# Reading a minibinder's interface with integration host factor subunit alpha

The target is integration host factor subunit alpha from Alphaproteobacteria, part of a bacterial protein that bends DNA. The site spans helices, strands and neighbouring loops, and includes both nonpolar and charged side chains.

Target sequence: MSKTITRADLSESVAQRAGLSKAEATRLTDRMFELIGEALMSGETVKLTGFGSLQVRARAERIGRNPRTGKEHIISPRNTVVLTPGQHLRQTLDDLKR

Starting minibinder, 90 residues: PSFVDELIEKYKNLSAPGRIELLADVMIQIRKKYGSLEEAMRQIKRFYKRLKKEDPGDADAFLFLVIMFGEDVFPDKNFNLREFVRFLLQ

Co-folded model of the target and the binder:
Amino acid sequence: MSKTITRADLSESVAQRAGLSKAEATRLTDRMFELIGEALMSGETVKLTGFGSLQVRARAERIGRNPRTGKEHIISPRNTVVLTPGQHLRQTLDDLKR
Amino acid sequence: PSFVDELIEKYKNLSAPGRIELLADVMIQIRKKYGSLEEAMRQIKRFYKRLKKEDPGDADAFLFLVIMFGEDVFPDKNFNLREFVRFLLQ
């Protein structure tokens, strides 16, 4: 039913909602995830009221592909942050898909 | 010794997990503390500017939270998210 919401989806939402450039929106989004990553170094769940829950997810060690993008996947081969969006965030993103 | 001063002092004494949770809750706390939309907006701007002095990166994270949750925190018909973001950045 619902799809996974990515960092890029959130950055696009930030830009559209706030009327910011793509570069500014990406900067804000990246900083938020960096801060979340710092908070999750212990492996604990961080609960953000209204936003959803965030968990550290271990990556599979099957990485055998070339660097395709130079993006987040290359920088974090062992761990990723998985966002489970709350109801409010999901509704906001759905509204942007008009 | 404003309410914003108290929030900033609390922020400074927290570790990274606590800081993130505080930042996500600030708009709700300020909305509860102040009775008018305009006063709450002014106090959120005051918090943002103080936070920016403490840690520009955390201020960027807070701005992210404002953009993503502001309309949920302020469902008032007079609240305009783009105008509010513009107000914060001035």
């Amino acid at each position: 039913m619902s799809k996974t919401i990515t960092r890029a989806d959130l950055s696009e939402s930030v830009a559209q909602r706030a009327g910011l450039s793509k570069a500014e929106a990406t900067r804000l989004t990246d900083r938020m995830f960096e801060l979340i990553g710092e908070a999750l170094m212990s492996g604990e769940t961080v609960k953000l009221t209204g936003f959803g829950s965030l968990q550290v997810r271990a990556r599979a060690e099957r990485i055998g592909r070339n660097p395709r993008t130079g993006k987040e996947h290359i920088i974090s081969p062992r761990n990723t942050v998985v966002l489970t969006p709350g109801q409010h965030l999901r509704q906001t993103l759905d509204d942007l898909k008009r | 010794p404003s309410f914003v001063d108290e929030l900033i002092e609390k922020y400074k004494n927290l570790s990274a997990p606590g800081r993130i949770e505080l930042l996500a809750d600030v708009m709700i706390q300020i909305r509860k503390k102040y009775g008018s939309l305009e006063e709450a907006m002014r106090q959120i701007k005051r918090f943002y500017k103080r936070l920016k002095k403490e840690d520009p990166g955390d201020a960027d994270a807070f701005l992210f939270l404002v953009i993503m949750f502001g309309e949920d925190v302020f469902p008032d018909k007079n609240f305009n998210l783009r105008e509010f973001v513009r107000f914060l950045l001035q």

All structures and binding effects here are computed, not measured. Each variant is made from the best design so far, called the reference, and compared with it.

## Binder helix 2

Is the L23F variant worth pursuing for binding? In the starting design, binder L23 only grazes target L35.

Prediction: Yes, it is expected to bind better, and it becomes the reference. F23 rests against target L35, probably because the larger ring spans a gap that leucine leaves. Elsewhere, helix 2 gains contact with target M32 and F51, while helix 4 gives up some packing.

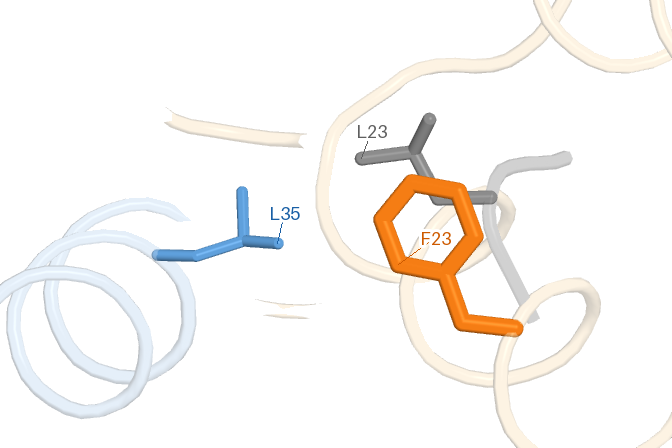
L23F beside target L35, with the old side chain gray, the new one orange and target residues blue. Throughout, dashed lines are the polar contacts of just the one model drawn; the description keeps to bonds found in a majority of the models.

How does E21R compare with the reference in affinity? Binder E21 lightly brushes the target from T45 to L48.

Prediction: Its modelled affinity matches the reference closely, so E21 stays. R21 just reaches target K47. Reversing the charge may matter little because neither side chain is closely engaged.

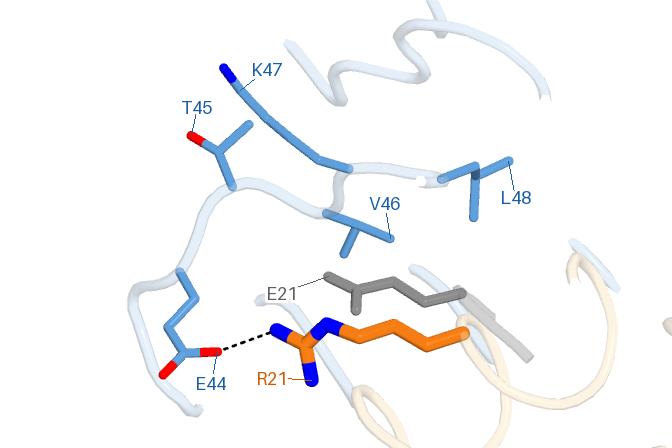
E21R with target E44, T45, V46, K47 and L48.

## Around the target's helices

What would you expect from I67L? Binder I67, on helix 4, lies against target V14 and A18, and its backbone hydrogen-bonds to target R17.

Prediction: Expect much weaker binding; I67 stays. The variant cannot be placed reliably on the target, so no contacts explain the result. Since leucine and isoleucine are nonpolar isomers, shape is a plausible cause.

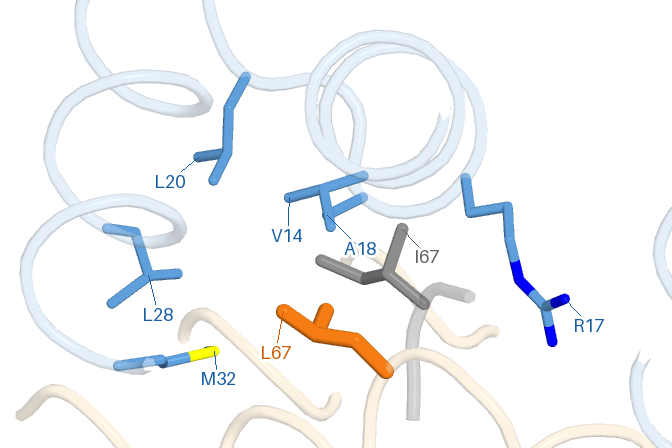
I67L among target V14, R17, A18, L20, L28 and M32.

Should we expect F64H to boost binding? Binder F64, on helix 4, nestles among target V14, L28, T29 and M32.

Prediction: No, expect a decline, and the reference stands. H64 keeps those neighbours and adds a hydrogen bond to target T29, while helix 2 loses contact with target M32 and F51. The bond probably cannot repay putting a smaller, more polar ring in a mostly oily patch.

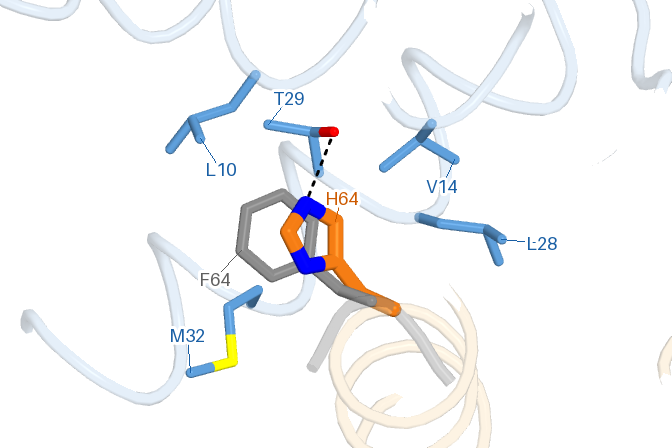
F64H among target L10, V14, L28, T29 and M32.

What do D72E and R82K together do to the strength of the complex? Binder D72, on helix 4, has no lasting target contact. Binder R82, on helix 5, hydrogen-bonds to the backbone of target Q16 and lies along A18 and G19.

Prediction: Nothing notable happens to its computed strength, and neither mutation is kept. E72 reaches target H88, and K82 trades the hydrogen bond for contact with target R17, retaining A18 and G19. These changes may be minor or may cancel.

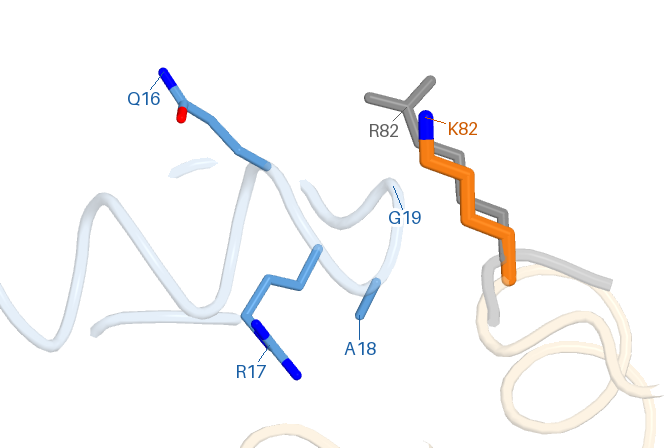
R82K, from the paired variant, with target Q16, R17, A18 and G19.

Is R82K alone deleterious to binding? It again removes the arginine that meets target Q16, A18 and G19.

Prediction: No, it is predicted to be neutral, and R82 stays. K82 once more lies along target R17, A18 and G19, suggesting that this packing can stand in for the hydrogen bond.

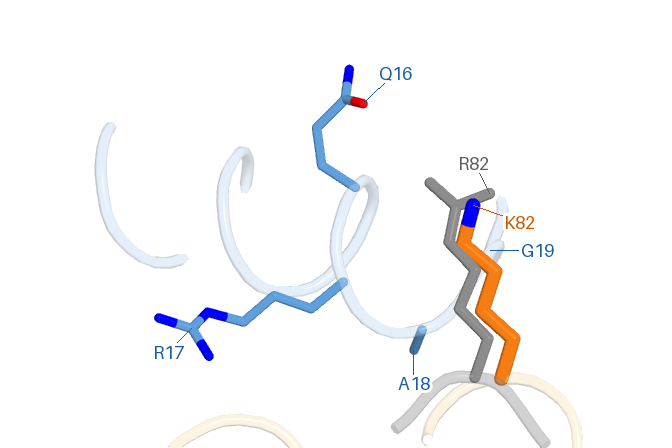
R82K alone with target Q16, R17, A18 and G19.

Is a variant with K32I and F64L worth pursuing? Binder K32, on helix 2, has no consistent partner, whereas F64 meets target V14, L28, T29 and M32.

Prediction: No, it is expected to bind far worse, and both mutations are dropped. Binder I32 skims target L96, L64 loses target T29, and helix 2 loses contacts with target L35, E38 and A39. Removing the large ring is a likely cause, in line with F64H, but K32I may share the blame.

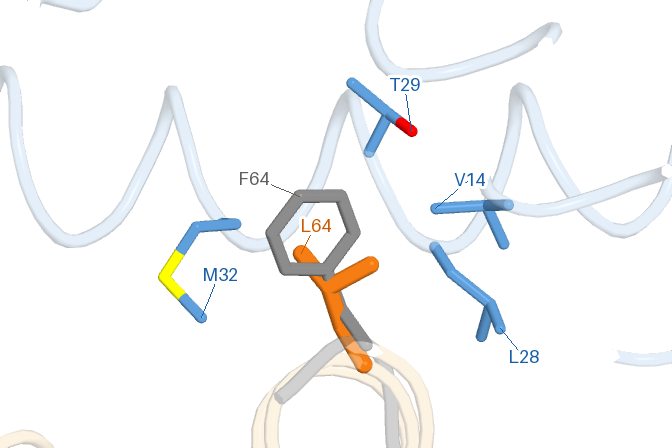
F64L among target V14, L28, T29 and M32.

How does R82M compare with the reference in affinity? Methionine replaces the charged side chain that bonds to target Q16 and touches A18 and G19.

Prediction: The two are about level in computed affinity, so the reference is unchanged. Like lysine, M82 runs along target R17, A18 and G19. A long side chain appears sufficient here, with or without a charge.

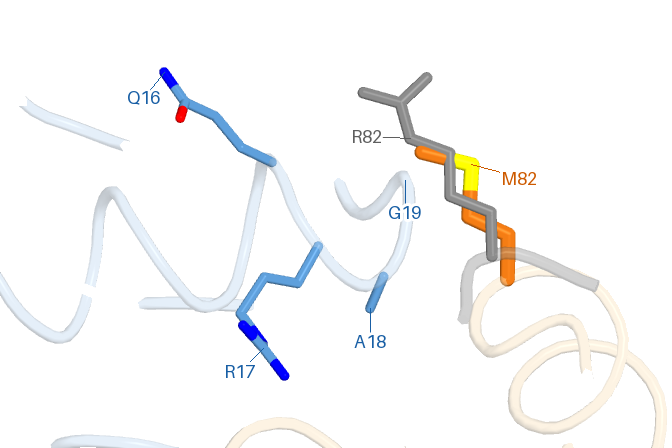
R82M with target Q16, R17, A18 and G19.

What would you expect if I67K and D72L were applied together? Binder I67 contacts target V14, R17 and A18, while binder D72 has no regular partner.

Prediction: Expect a large loss of binding; neither mutation is kept. No dependable bound arrangement emerges. A charge beside target V14 and A18 could be costly, but that is conjecture, and the two mutations are not separated.

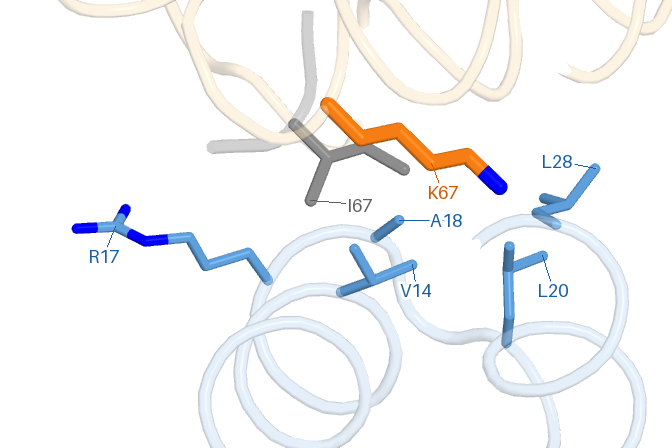
I67K among target V14, R17, A18, L20 and L28.

## From target loop residue E44 across the helical face

Should we expect P17G with A61V to boost binding? Binder P17, early in helix 2, touches target A39 and E44. Binder A61, on helix 4, touches target M32.

Prediction: Yes, a boost is predicted, and both mutations enter the reference. The G17 backbone hydrogen-bonds to target E44, and V61 spreads across target R31, M32 and L35. Glycine offers a backbone NH that proline lacks, and valine adds nonpolar surface, so either or both could help. Binder A16 also gains target L35, while F23 loses it and I20 loses target M32.

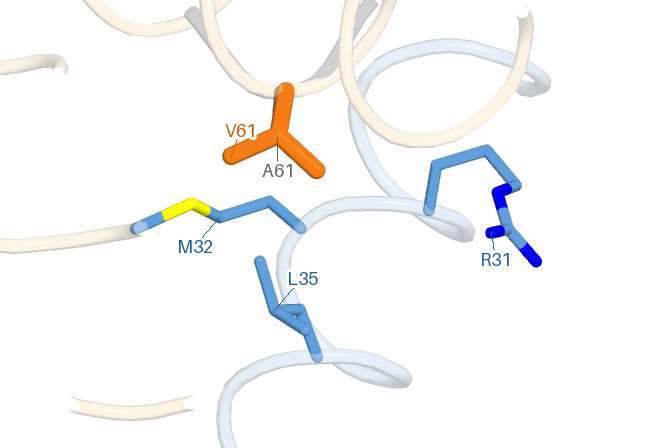
A61V with target R31, M32 and L35.

What do G17N and G57W do to the strength of the complex? Binder G17 bonds through its backbone to target E44, and binder G57, on helix 4, hardly reaches target R31.

Prediction: They weaken the modelled complex, so both glycines stay. N17 touches and hydrogen-bonds to target E44, and W57 leans on target R31. However, binder A16 loses target L35, and E21 loses a hydrogen bond to the backbone of target K47. Added bulk at either position may disturb how helix 2 sits.

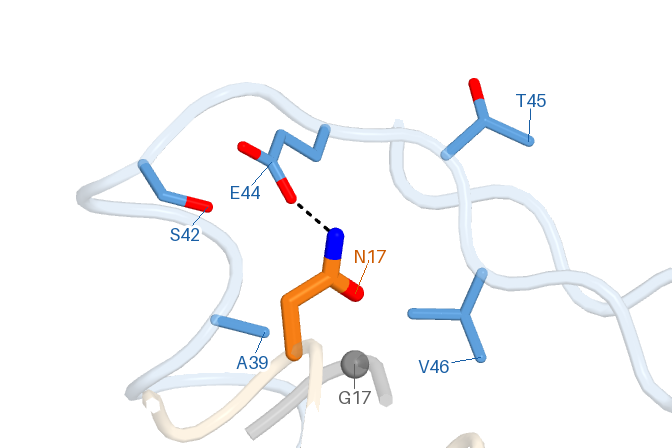
G17N with target A39, S42, E44, T45 and V46.

Is the pair L63Q and L81Y deleterious to binding? Binder L63, on helix 4, rests on target L28, and binder L81, on helix 5, on target R17.

Prediction: Yes, it is computed to be deleterious and is set aside. Q63 still meets target L28, but Y81 finds no stable contact. Binder F69 also loses target L48, and R82 loses target G19. Polarity at 63, a poorly fitting ring at 81, or both may be responsible.

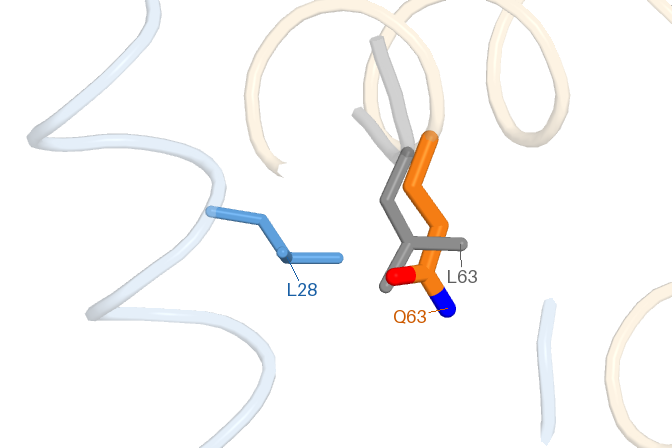
L63Q beside target L28.

## The target's strands and loop residue T49

Is a variant with A24L and D58L worth pursuing? Binder A24, on helix 2, contacts target L48 and F51, while binder D58, on helix 4, grazes target L35.

Prediction: Not for binding, which is predicted to be about unchanged; neither mutation is kept. L24 has the same partners as alanine, L58 settles against target L35, and binder I20 regains target M32. The contacts do not explain why the extra packing brings no gain.

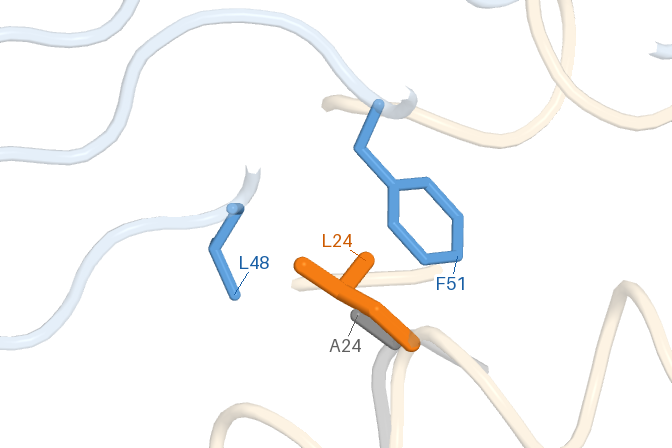
A24L with target L48 and F51.

How does A24S compare with the reference in affinity? It adds a hydroxyl to the alanine facing target L48 and F51.

Prediction: It outperforms the reference in predicted affinity and takes its place. S24 keeps target L48 and hydrogen-bonds to both the backbone and side chain of target T49, which binder D25 now touches too. These bonds probably outweigh the losses: binder E21's bond to target K47, and the packing of binder I28 and F69 against target F51 and L48, respectively.

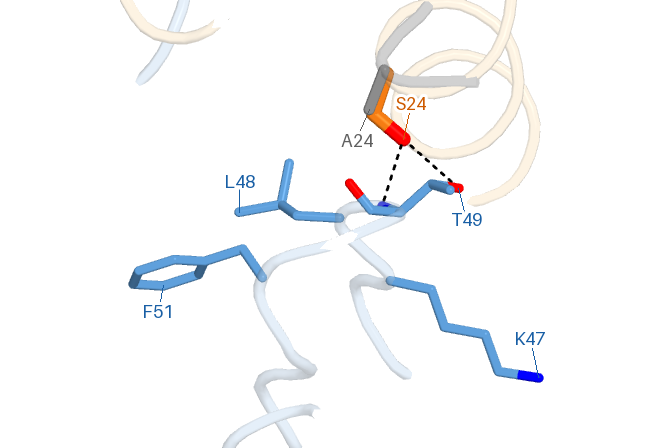
A24S with target K47, L48, T49 and F51.

## Binder helix 4

What would you expect from V61D? Binder V61 sits against target R31, M32 and L35.

Prediction: Expect weaker binding, so V61 stays. D61 keeps those neighbours and forms a salt bridge with target R31, which also gains bonds to binder G57 and D58. Meanwhile, binder D60 loses target R31, and binder R19 loses its salt bridge to target E38. Holding a charge against methionine and leucine probably costs more than the new bonds return.

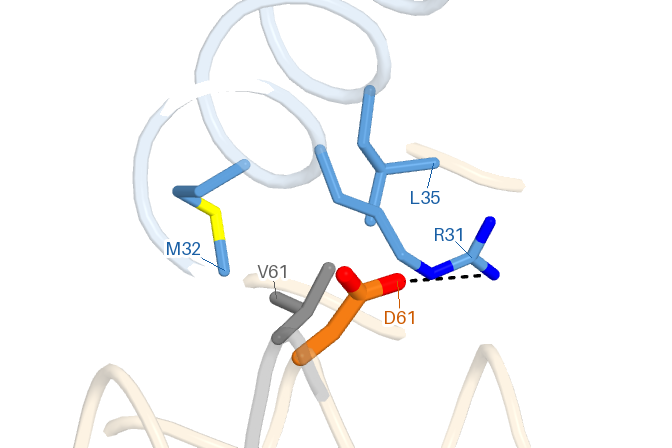
V61D with target R31, M32 and L35.

Should we expect I67Q to boost binding? In the present reference, binder I67 lies against target V14 and A18.

Prediction: No, expect little change; I67 stays. Q67 keeps target V14 and hydrogen-bonds to target R17 through both backbone and side chain. Binder D60 and M68 also gain packing with target R27 and F51, respectively. These gains may offset losing target A18. Given how leucine fares in an earlier reference, oiliness alone does not explain this position.

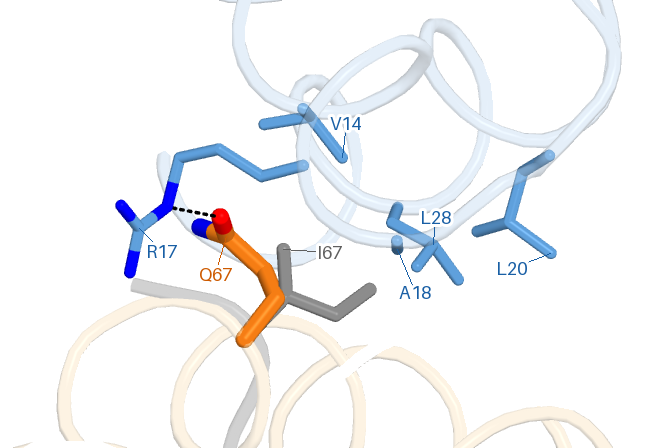
I67Q among target V14, R17, A18, L20 and L28.

What does V61L do to the strength of the complex? It enlarges the side chain that meets target R31, M32 and L35.

Prediction: Nothing notable is expected, and V61 remains. L61 holds target M32 and L35 but releases R31, while binder A16 and R19 lose contacts around target L35 and E38. Covering the nonpolar pair seems to be what counts at this position.

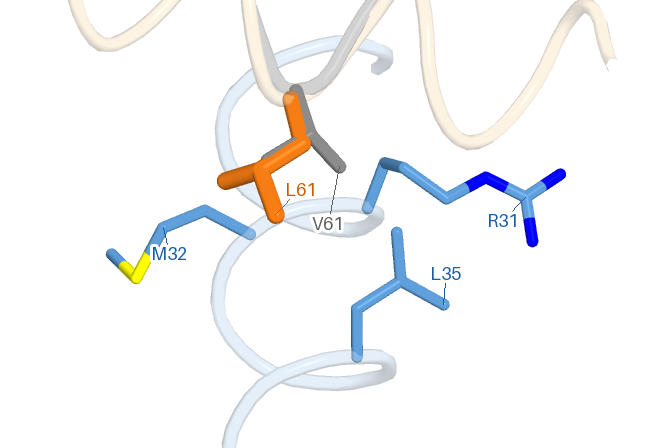
V61L with target R31, M32 and L35.

## The start of binder helix 2 and its loop

Is S15R deleterious to binding? Binder S15, in the loop before helix 2, hydrogen-bonds to target E44.

Prediction: No, it is modelled as neutral, and S15 stays. R15 lies against target E44 and forms a salt bridge with it, but binder R19 loses its bridge to target E38. The gain and the loss may simply balance.

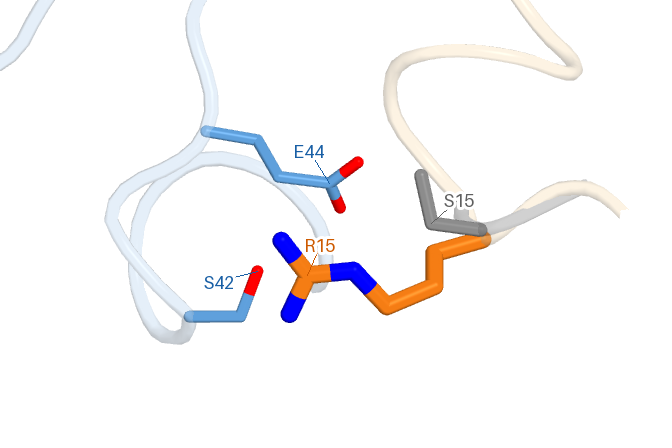
S15R with target S42 and E44.

Is a variant with I20D and L81Q worth pursuing? Binder I20 tucks among target L35, I36, V46 and L48, and binder L81 rests on target R17.

Prediction: No, it is expected to bind far worse, and the reference stands. D20 retains only target L35 and V46, and Q81 scarcely reaches target R17. Binder A16 and R19 lose contacts, although S24 and M68 gain some. A charge in the nonpolar patch is the likeliest cause, but L81Q may contribute.

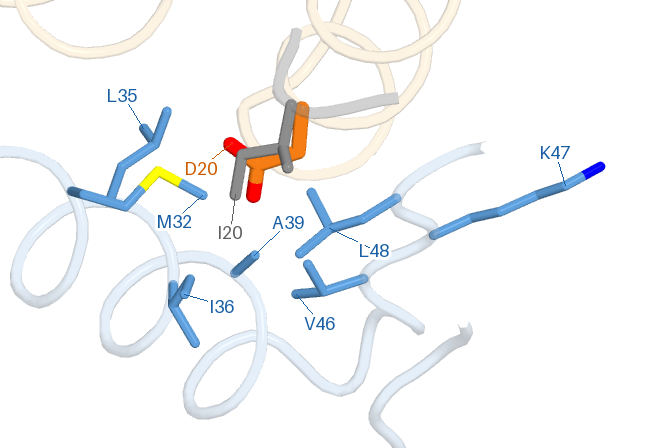
I20D among target M32, L35, I36, A39, V46, K47 and L48.

## The whole interface

The best design carries P17G, L23F, A24S and A61V. It is predicted to bind far better than the starting design, and its interface is modelled with confidence.

Final sequence: PSFVDELIEKYKNLSAGGRIELFSDVMIQIRKKYGSLEEAMRQIKRFYKRLKKEDPGDADVFLFLVIMFGEDVFPDKNFNLREFVRFLLQ

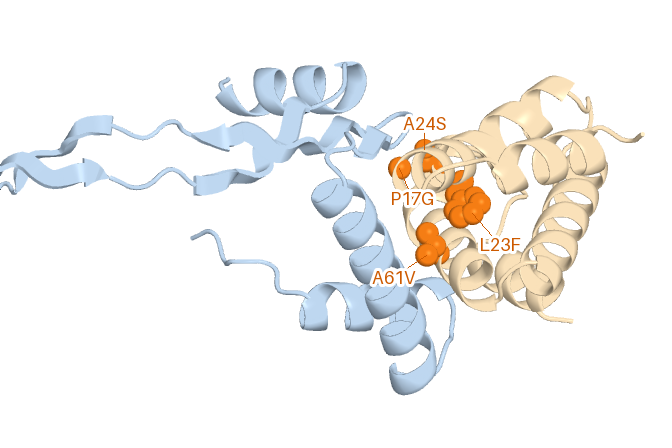
The final complex, with the target pale blue, the binder pale orange and side chains that differ from the start as orange spheres.

So what does this target want from a binder? The predictions favor a nonpolar centre: phenylalanine at binder position 64 against target V14, L28 and M32, valine or leucine at 61 over target M32 and L35, and probably isoleucine at 20 between the target's helix and strand. They also favor phenylalanine at 23, although its packing against target L35 does not persist. At 67, isoleucine or a hydrogen-bonding glutamine serves.

Around that centre, they favor small residues that make hydrogen bonds: serine at 24 for target T49 and, judged only alongside A61V, glycine at 17 for target E44. Binder positions 15, 21 and 82 tolerate the changes of charge examined.

The predictions argue against aspartate at 61, histidine at 64 and leucine at 67. Evidence from paired mutations also casts doubt on aspartate at 20, leucine at 64, lysine at 67, bulk at 17 or 57, and replacing the leucines at 63 or 81. Above all, they favor keeping the centre nonpolar, even where a polar side chain could add a hydrogen bond or salt bridge.